The target is a helix-turn-helix transcriptional regulator from a Candidatus Bathyarchaeota archaeon.

Target sequence: MEENLKKEIVQHITKNLLDIQILRIINKQPTWGYQIKKQIEAMSGLKIRHGALYPLLQKLENKGLITSQKQQQGKRTRKMYTLTEKEKNT

Starting minibinder sequence: SGRVFMEYLALSEEDADKVEAYLKKNAVLSIDLENLWEEFLLVVKNELVIVDMYLSDEGVVVEIDSDDSEAGLIAAKILRKYGKLKELYLQIN

Computed backbone of the complex, before any changes:
Amino acid sequence: MEENLKKEIVQHITKNLLDIQILRIINKQPTWGYQIKKQIEAMSGLKIRHGALYPLLQKLENKGLITSQKQQQGKRTRKMYTLTEKEKNT
Amino acid sequence: SGRVFMEYLALSEEDADKVEAYLKKNAVLSIDLENLWEEFLLVVKNELVIVDMYLSDEGVVVEIDSDDSEAGLIAAKILRKYGKLKELYLQIN
């Protein structure tokens, strides 16, 4: 398989499995949103706009699969994400 | 011109605030989600430029994303006039 084609296939697969990869990252340890972004970018070889990732994290939190804790830094905040006990029952 | 994606780190909270002020005044659309993340839509030379601002481990990041690299680079130049931004990443396709 050509180098460019392999890269394209990995990027396509990673994009389509993003929810699962987010959950795998958070399952290893509580993780800041920015660190989730960086890990996905390293796995996929694609830069992911922050605004593309955040709605997915909100979706997973709204479903009760993850929860978050806010940390304020000046006027701005960030979230650390952890798996919920609900994830274990589904 | 091709697509551009850039990441900048604001050198201070004041620099981030100056960039944010420009974006709030000049963007055609903006979203602010609980001070966690802001997204701005600029129009530069009739092209769309998306600018995201959010907190990272090292401070406030300003991301610039555009399907037109010239428009994106112009936006970056403008924002750097308002606040001191350190380049972290640049990709032009």
């Amino acid at each position: 398989m050509e180098e460019n084609l392999k890269k394209e296939i990995v990027q396509h697969i990673t994009k389509n499995l993003l929810d699962i990869q987010i959950l795998r990252i958070i399952n290893k340890q509580p993780t800041w949103g920015y660190q989730i972004k960086k890990q996905i970018e390293a796995m996929s070889g694609l830069k992911i706009r922050h605004g593309a990732l955040y709605p997915l994290l909100q979706k997973l939190e709204n479903k009760g699969l993850i929860t978050s804790q806010k940390q304020q830094q000046g006027k701005r905040t960030r979230k650390m994400y952890t798996l919920t006990e609900k994830e274990k029952n589904t | 011109s091709g697509r551009v994606f850039m990441e900048y780190l604001a050198l201070s909270e004041e620099d981030a605030d100056k960039v944010e002020a420009y974006l709030k005044k000049n963007a055609v659309l903006s979203i602010d989600l609980e001070n966690l993340w802001e997204e701005f839509l600029l129009v530069v030379k009739n092209e769309l430029v998306i600018v995201d601002m959010y907190l990272s481990d090292e401070g406030v990041v300003v991301e610039i994303d555009s399907d037109d690299s010239e428009a994106g680079l112009i936006a970056a130049k403008i924002l750097r006039k308002y606040g001191k931004l350190k380049e972290l990443y640049l990709q032009i396709n």

Every structure and binding outcome here is a computed prediction, not a measurement.

The first step changes the binder's glutamate 20 to aspartate and asparagine 35 to glutamate. Helical Glu20 forms salt bridges with the target's Lys75 and Arg76, and loop residue Asn35 hydrogen-bonds, backbone to backbone, with its Thr77. Would adopting this variant improve predicted binding? No, it is a large setback. No reliable pose emerges. The shorter acid may fall short of its partners, but either substitution could be responsible.

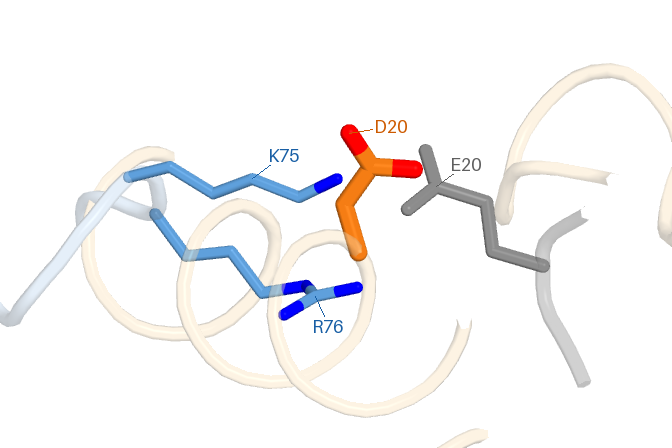
Glutamate 20 to aspartate, overlaid on the earlier pose near target Lys75 and Arg76, with old side chains gray, new ones orange and target residues blue. Each close-up shows one of several predicted models, with close polar atoms joined by dashes; only those that persist from model to model count as bonds in the text.

A colleague expects weaker binding from glutamate 13 to aspartate with leucine 36 to glutamate. Helical Glu13 only grazes the target's Gln73 to Arg76, while strand residue Leu36 rests against its Tyr54, Thr77, Arg78 and Lys79. Do the predictions agree? Yes, they do. The model cannot place this binder with confidence, perhaps because a charge is poorly suited to a spot where leucine packed.

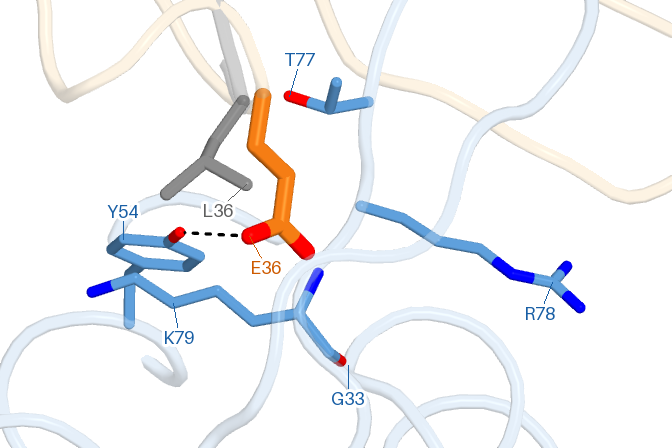
Leucine 36 to glutamate, with target Tyr54, Thr77, Arg78 and Lys79.

Next come glutamate 34 to aspartate, leucine 36 to isoleucine and aspartate 52 to histidine. Besides Leu36's packing, these involve loop residue Glu34, which bonds to the target's Lys70 and Thr77 backbone, and strand residue Asp52, which touches its Arg49 and bonds to its Gly51 backbone. Is predicted binding up, down or flat? Down. Asp34 keeps only the salt bridge, Ile36 loses the target's Tyr54 and Arg78, and His52 merely brushes its Gly51. Removing an acid beside the target's Arg49 is one plausible cost among several.

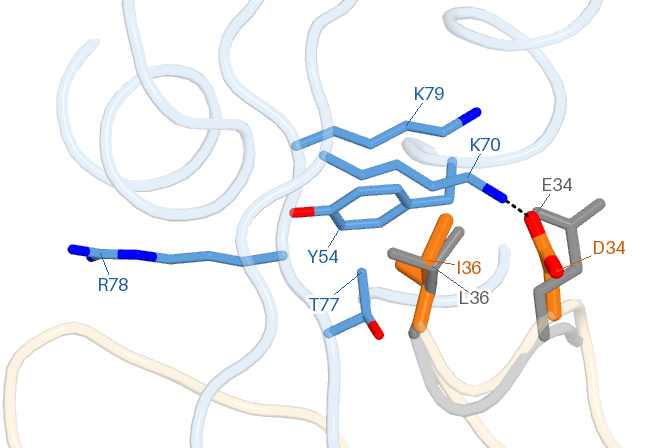
Leucine 36 to isoleucine and glutamate 34 to aspartate, with target Tyr54, Lys70 and Thr77 to Lys79.

Before we order aspartate 52 to glutamate alone, is it expected to hurt binding at that spot beside the target's Arg49 and Gly51? No, it helps, and this variant becomes the incumbent, the best design so far. Glu52 adds a salt bridge to the target's Arg49 and bonds to the backbone of both His50 and Gly51. The extra methylene probably gives the acid the reach it needs, outweighing a lost salt bridge between binder Asp57 and target Arg78.

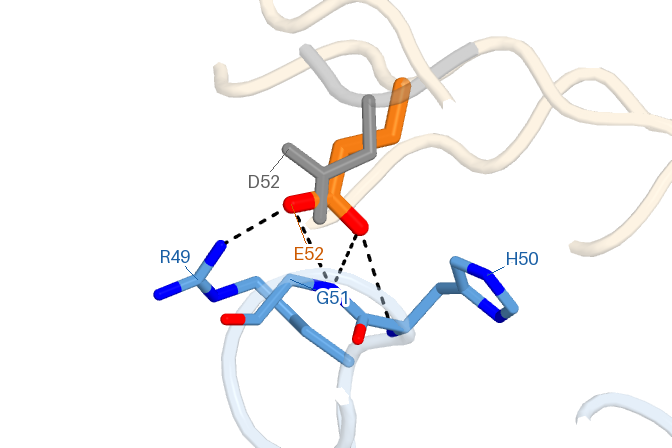
Aspartate 52 to glutamate, with target Arg49, His50 and Gly51.

What is the expected outcome of phenylalanine 5 to tyrosine with leucine 36 to valine? Phe5, on the first strand, lies against the target's Lys47, and Leu36 against its Tyr54 and Thr77 to Lys79. Binding probably improves, and both substitutions are kept. Tyr5 holds the same contact, Val36 gives up only the target's Arg78, and binder Glu34 now bonds to target Tyr54 and Lys79. The smaller valine may let the neighboring loop settle, though its contribution is not isolated.

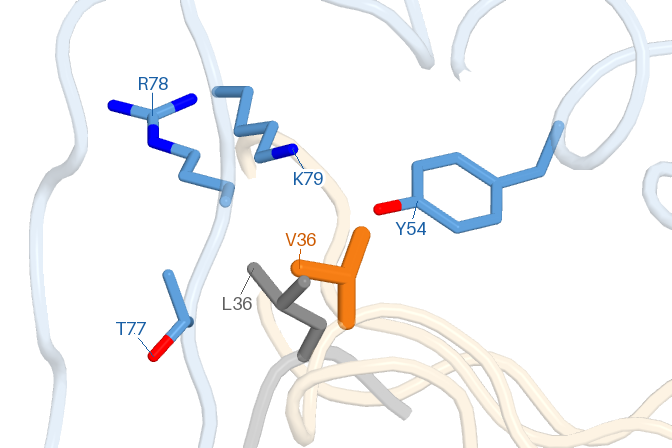
Leucine 36 to valine, with target Tyr54, Thr77, Arg78 and Lys79.

Three strand residues change together: glutamate 7 to lysine, glutamate 63 to asparagine and tyrosine 89 to phenylalanine. Both acids pair with the target's Lys37. Glu7 also pairs with its Lys47 and sits near its Glu41, Glu63 bonds to its His50 backbone, and Tyr89 leans on its Lys47. What is the impact on predicted binding strength? It decreases sharply, and no dependable pose remains. Removing two acids and adding a lysine beside a basic patch is the likely trouble.

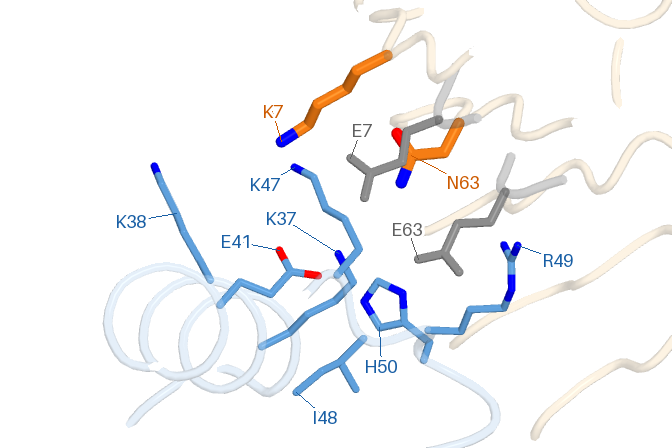
Glutamate 7 to lysine and glutamate 63 to asparagine, with target Lys37, Lys38, Glu41 and Lys47 to His50.

Would trading the incumbent for a variant with glutamate 34 to aspartate and tyrosine 54 to phenylalanine improve predicted binding? Binder Glu34 bonds to the target's Tyr54 and Lys79, while the binder's own Tyr54, on a strand, packs against target Tyr34, Lys37 and His50. No, it is a setback. Asp34 keeps its salt bridge but drops the hydrogen bond, and Phe54 loses the target's Lys37. The missing hydroxyl may matter, but this step cannot separate the two changes.

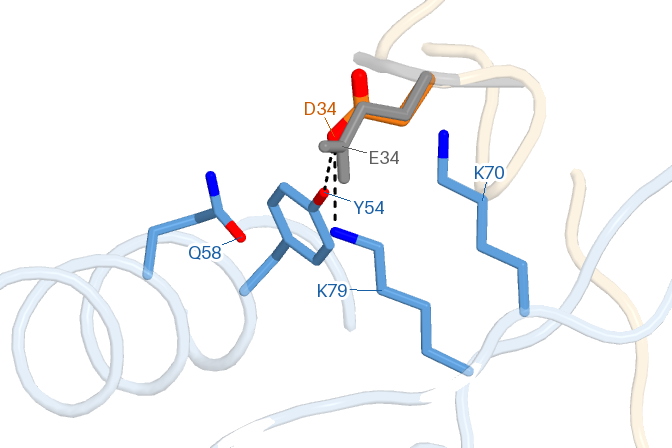
Glutamate 34 to aspartate, with target Tyr54, Gln58, Lys70 and Lys79.

Glu63 engages the target's Lys37 and His50, and Asp65, on the same binder strand, pairs with its Arg49. Is my colleague right to expect poorer binding from glutamate 63 to serine with aspartate 65 to glutamate? Yes, the predicted loss is large. Glu65 preserves the salt bridge, but Ser63 makes no lasting contact, which points to the missing acid at position 63.

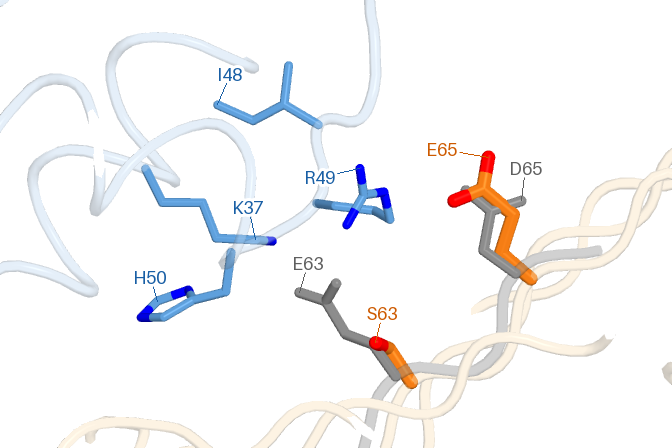
Glutamate 63 to serine and aspartate 65 to glutamate, with target Lys37 and Ile48 to His50.

Up, down or flat: predicted binding after asparagine 35 to glycine, tryptophan 37 to leucine and serine 56 to asparagine? Asn35 makes the backbone bond to the target's Thr77. On the strands, Trp37 covers its His50, Gly51 and Tyr54, and Ser56 touches its Tyr34. Up, and all three are carried forward. Gly35 and Asn56 retain the old contacts, while Leu37 touches only the target's His50. Binder Arg3 gains a bond to the target's Lys47 backbone, and Glu7 reaches its Tyr34 and Lys38 in place of Lys47. Less bulk or a more pliable loop may let the binder seat better.

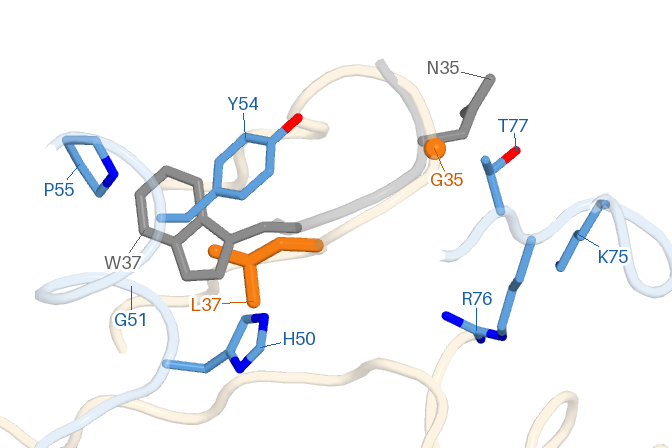
Tryptophan 37 to leucine and asparagine 35 to glycine, with target His50, Gly51, Tyr54, Pro55 and Lys75 to Thr77.

Tyr5 now hydrogen-bonds to the target's Lys37 and packs against its Lys47, while Glu63 contacts its Lys37, Arg49 and His50. Should we expect tyrosine 5 to methionine with glutamate 63 to isoleucine to hurt binding? Yes, it suffers badly. Met5 lies against the target's Lys47 and Ile48, and Ile63 hardly reaches anything. Neither can bond to the target's Lys37, which probably explains the drop.

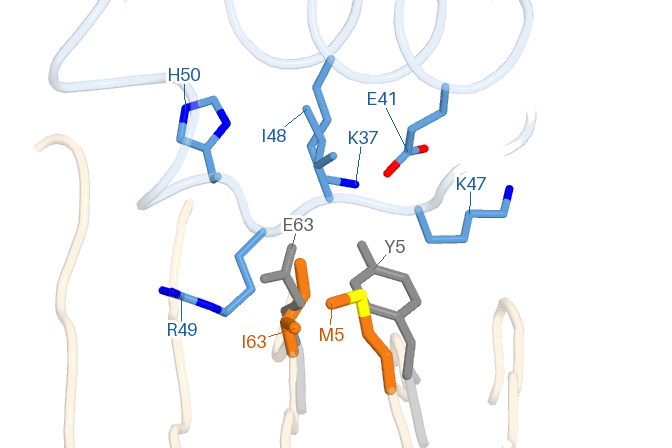
Tyrosine 5 to methionine and glutamate 63 to isoleucine, with target Lys37, Glu41 and Lys47 to His50.

What outcome is expected from isoleucine 50 to tyrosine with glutamate 63 to aspartate? Both strand residues touch the target's Arg49, and Glu63 also holds its Lys37 and His50. Binding is probably unchanged, so the incumbent stays. Tyr50 still rests on the arginine, and Asp63 keeps only the salt bridge to target Lys37. This suggests that charge matters more than length at position 63.

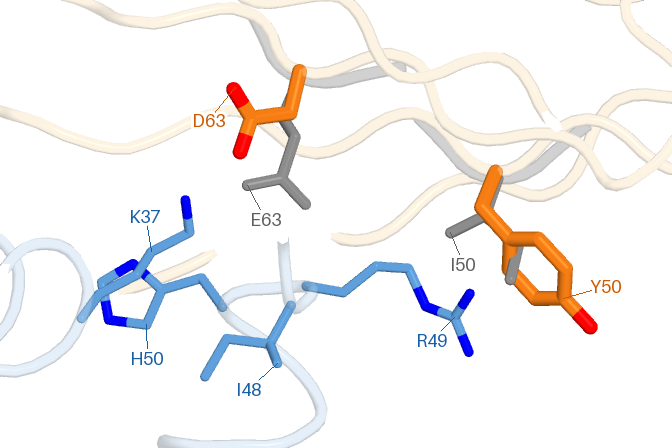
Glutamate 63 to aspartate and isoleucine 50 to tyrosine, with target Lys37 and Ile48 to His50.

How do tyrosine 54 to lysine and valine 60 to leucine affect predicted binding strength? Binder Tyr54 sits against the target's Tyr34 and His50, and strand residue Val60 against its Arg76. Strength decreases greatly. The new residues touch the same partners, but the binder shifts and Glu7 loses its salt bridge to target Lys37. A lysine may be a poor substitute for a ring among aromatic and basic neighbors, though the larger leucine could contribute.

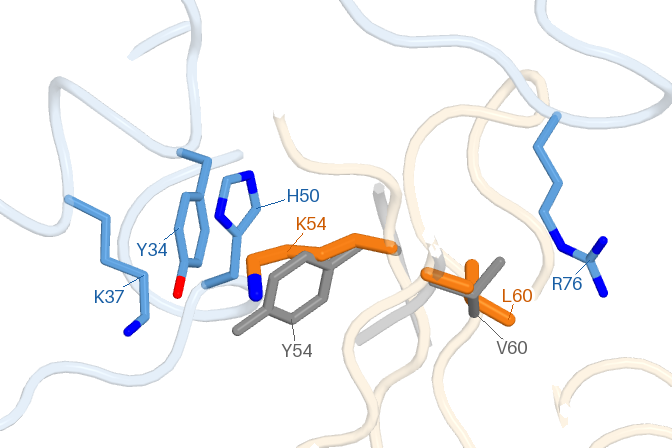
Tyrosine 54 to lysine and valine 60 to leucine, with target Tyr34, Lys37, His50 and Arg76.

The next step makes glutamate 34 to lysine, glutamate 63 to arginine and tyrosine 89 to tryptophan. Glu34 bonds to the target's Tyr54, Gln58 and Lys79, Glu63 pairs with its Lys37, and Tyr89 touches its Lys47. Would switching give a better predicted binder? No, it is a major setback. Trp89 keeps its contact, but Lys34 only skims the target's Thr77, and Arg63 sits close to its like-charged Lys37. The charge reversals are the likeliest cause.

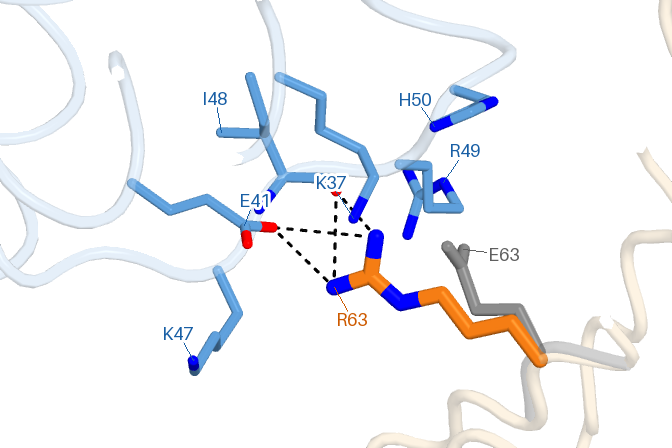
Glutamate 63 to arginine, with the old binder overlaid on the new pose near target Lys37, Glu41 and Lys47 to His50.

Is it true, as a colleague thinks, that aspartate 17 to glutamate with leucine 33 to tyrosine weakens binding? Helical Asp17 pairs with the target's Lys75, and strand residue Leu33 packs against its Tyr54. No, predicted binding is comparable, and neither is adopted. Tyr33 keeps the packing while Glu17 finds no steady partner, so that salt bridge seems dispensable.

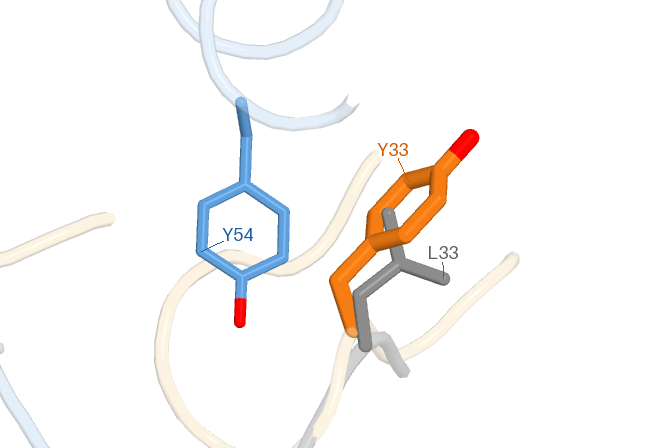
Leucine 33 to tyrosine, with target Tyr54.

Glu20 pairs with the target's Lys75 and Arg76, and strand residue Glu39 with its Arg49. After glutamate 20 to arginine and glutamate 39 to lysine, is predicted binding up, down or flat? Far down. The model finds no convincing pose, presumably because both sites now face positive charge with positive charge.

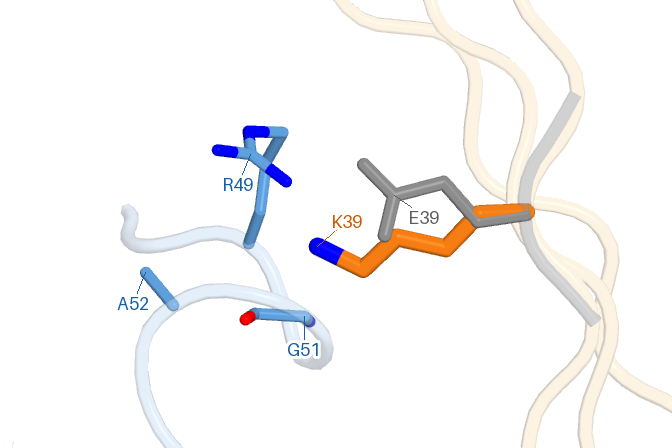
Glutamate 39 to lysine, overlaid on the earlier pose near target Arg49, Gly51 and Ala52.

Before glutamate 63 to phenylalanine goes on the order sheet, is replacing this partner of the target's Lys37, Arg49 and His50 predicted to hurt? Yes, binding suffers. Phe63 keeps only the packing against target Arg49, and binder Tyr5 also loses its bond to target Lys37. This lone substitution supports the idea that packing cannot replace the acid.

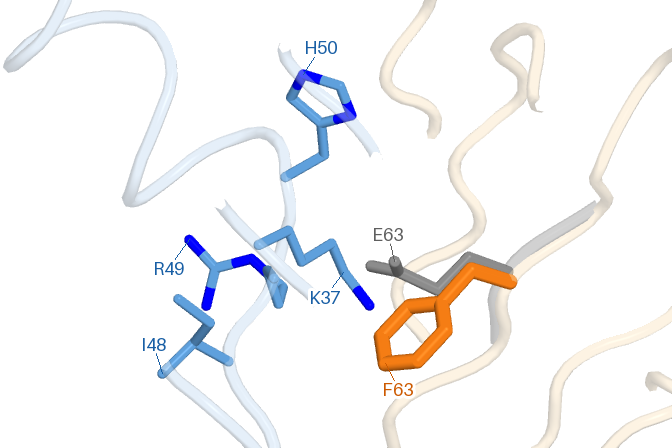
Glutamate 63 to phenylalanine, with target Lys37 and Ile48 to His50.

What should we expect from glutamate 34 to aspartate alone, where the glutamate bonds to the target's Tyr54, Gln58 and Lys79? Probably unchanged binding, and Glu34 stays. Asp34 loses the salt bridge but keeps the hydrogen bonds and packs against the target's tyrosine. The earlier losses involving this substitution may therefore owe more to its companions, although the incumbent has since changed.

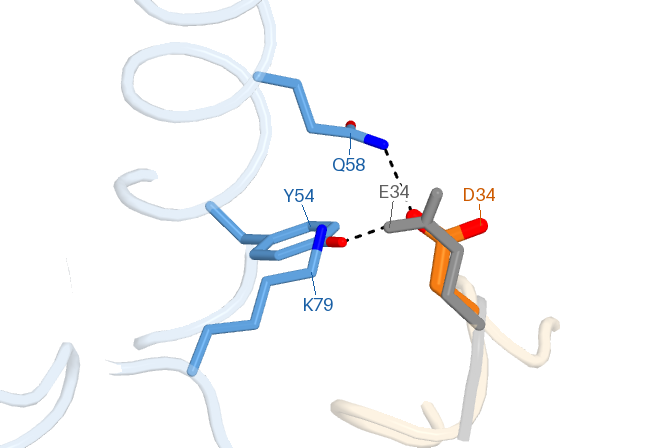
Glutamate 34 to aspartate, with target Tyr54, Gln58 and Lys79.

Binder Glu7 bonds to the target's Tyr34, Lys37 and Lys38, and binder Tyr54 packs against its Tyr34 and His50. What do glutamate 7 to tryptophan and tyrosine 54 to asparagine do to predicted binding strength? It falls steeply. No trustworthy pose is found, perhaps because an acid and a ring are removed together from around the target's Tyr34.

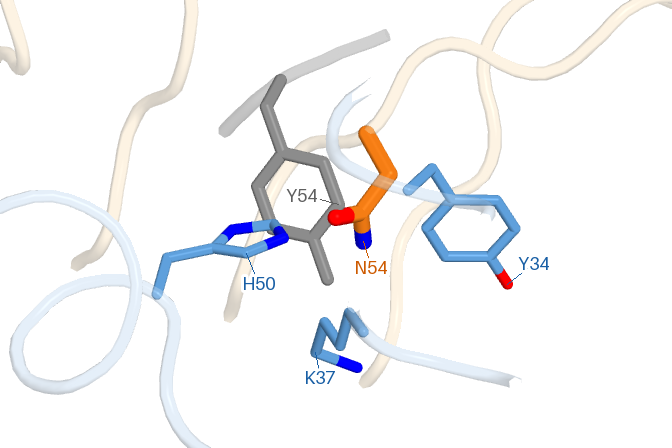
Tyrosine 54 to asparagine, with target Tyr34, Lys37 and His50.

Would replacing the incumbent with a variant carrying valine 60 to threonine and tyrosine 89 to glutamine improve predicted binding? Val60 packs against the target's Arg76, and Tyr89 against its Lys47. Yes, it is an improvement, and both are kept. Thr60 preserves the packing, Gln89 hydrogen-bonds to the target's Lys38 and Lys47, and binder Gln91 gains contact with the latter. An amide may suit these lysines better than a ring, though the threonine could share the credit.

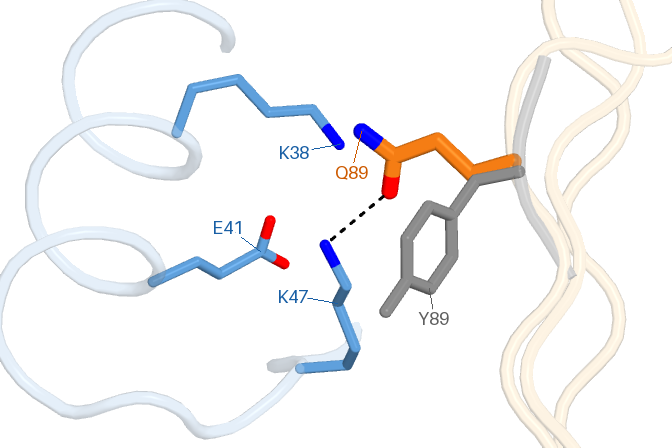
Tyrosine 89 to glutamine, with target Lys38, Glu41 and Lys47.

This last variant is the best overall, with a confidently modelled interface and far better predicted binding than the start.

Final sequence: SGRVYMEYLALSEEDADKVEAYLKKNAVLSIDLEGVLEEFLLVVKNELVIVEMYLNDEGTVVEIDSDDSEAGLIAAKILRKYGKLKELQLQIN

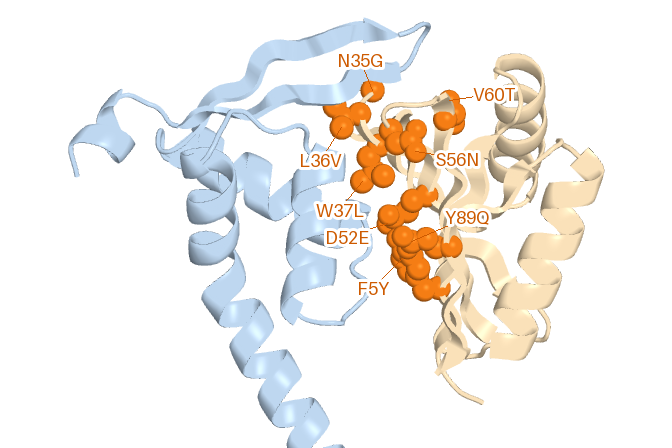
The final complex, with the target pale blue, the binder pale orange and side chains that differ from the start as orange spheres.

Against this lysine- and arginine-rich surface, the predictions favor well-placed acids. The best-supported choices are an acid at binder position 63, facing the target's Lys37, and glutamate rather than aspartate at 52, reaching its Arg49 and the backbone beyond. Position 34 accepts either acid. Evidence from combined substitutions also favors keeping binder Glu7, Glu20 and Glu39.

For packing, the predictions favor tyrosine at binder position 54, against the target's Tyr34 and His50, and compact hydrophobic residues such as Val36 and Leu37. Binder Tyr5 and Gln89 offer hydrogen bonds to target lysines, and Gly35 maintains the backbone bond to its Thr77, though all three arrived with other changes. The things to avoid are positive charges in place of the interface acids, an uncharged residue at 63, a charge at 36 and the loss of the binder's tyrosine at 54.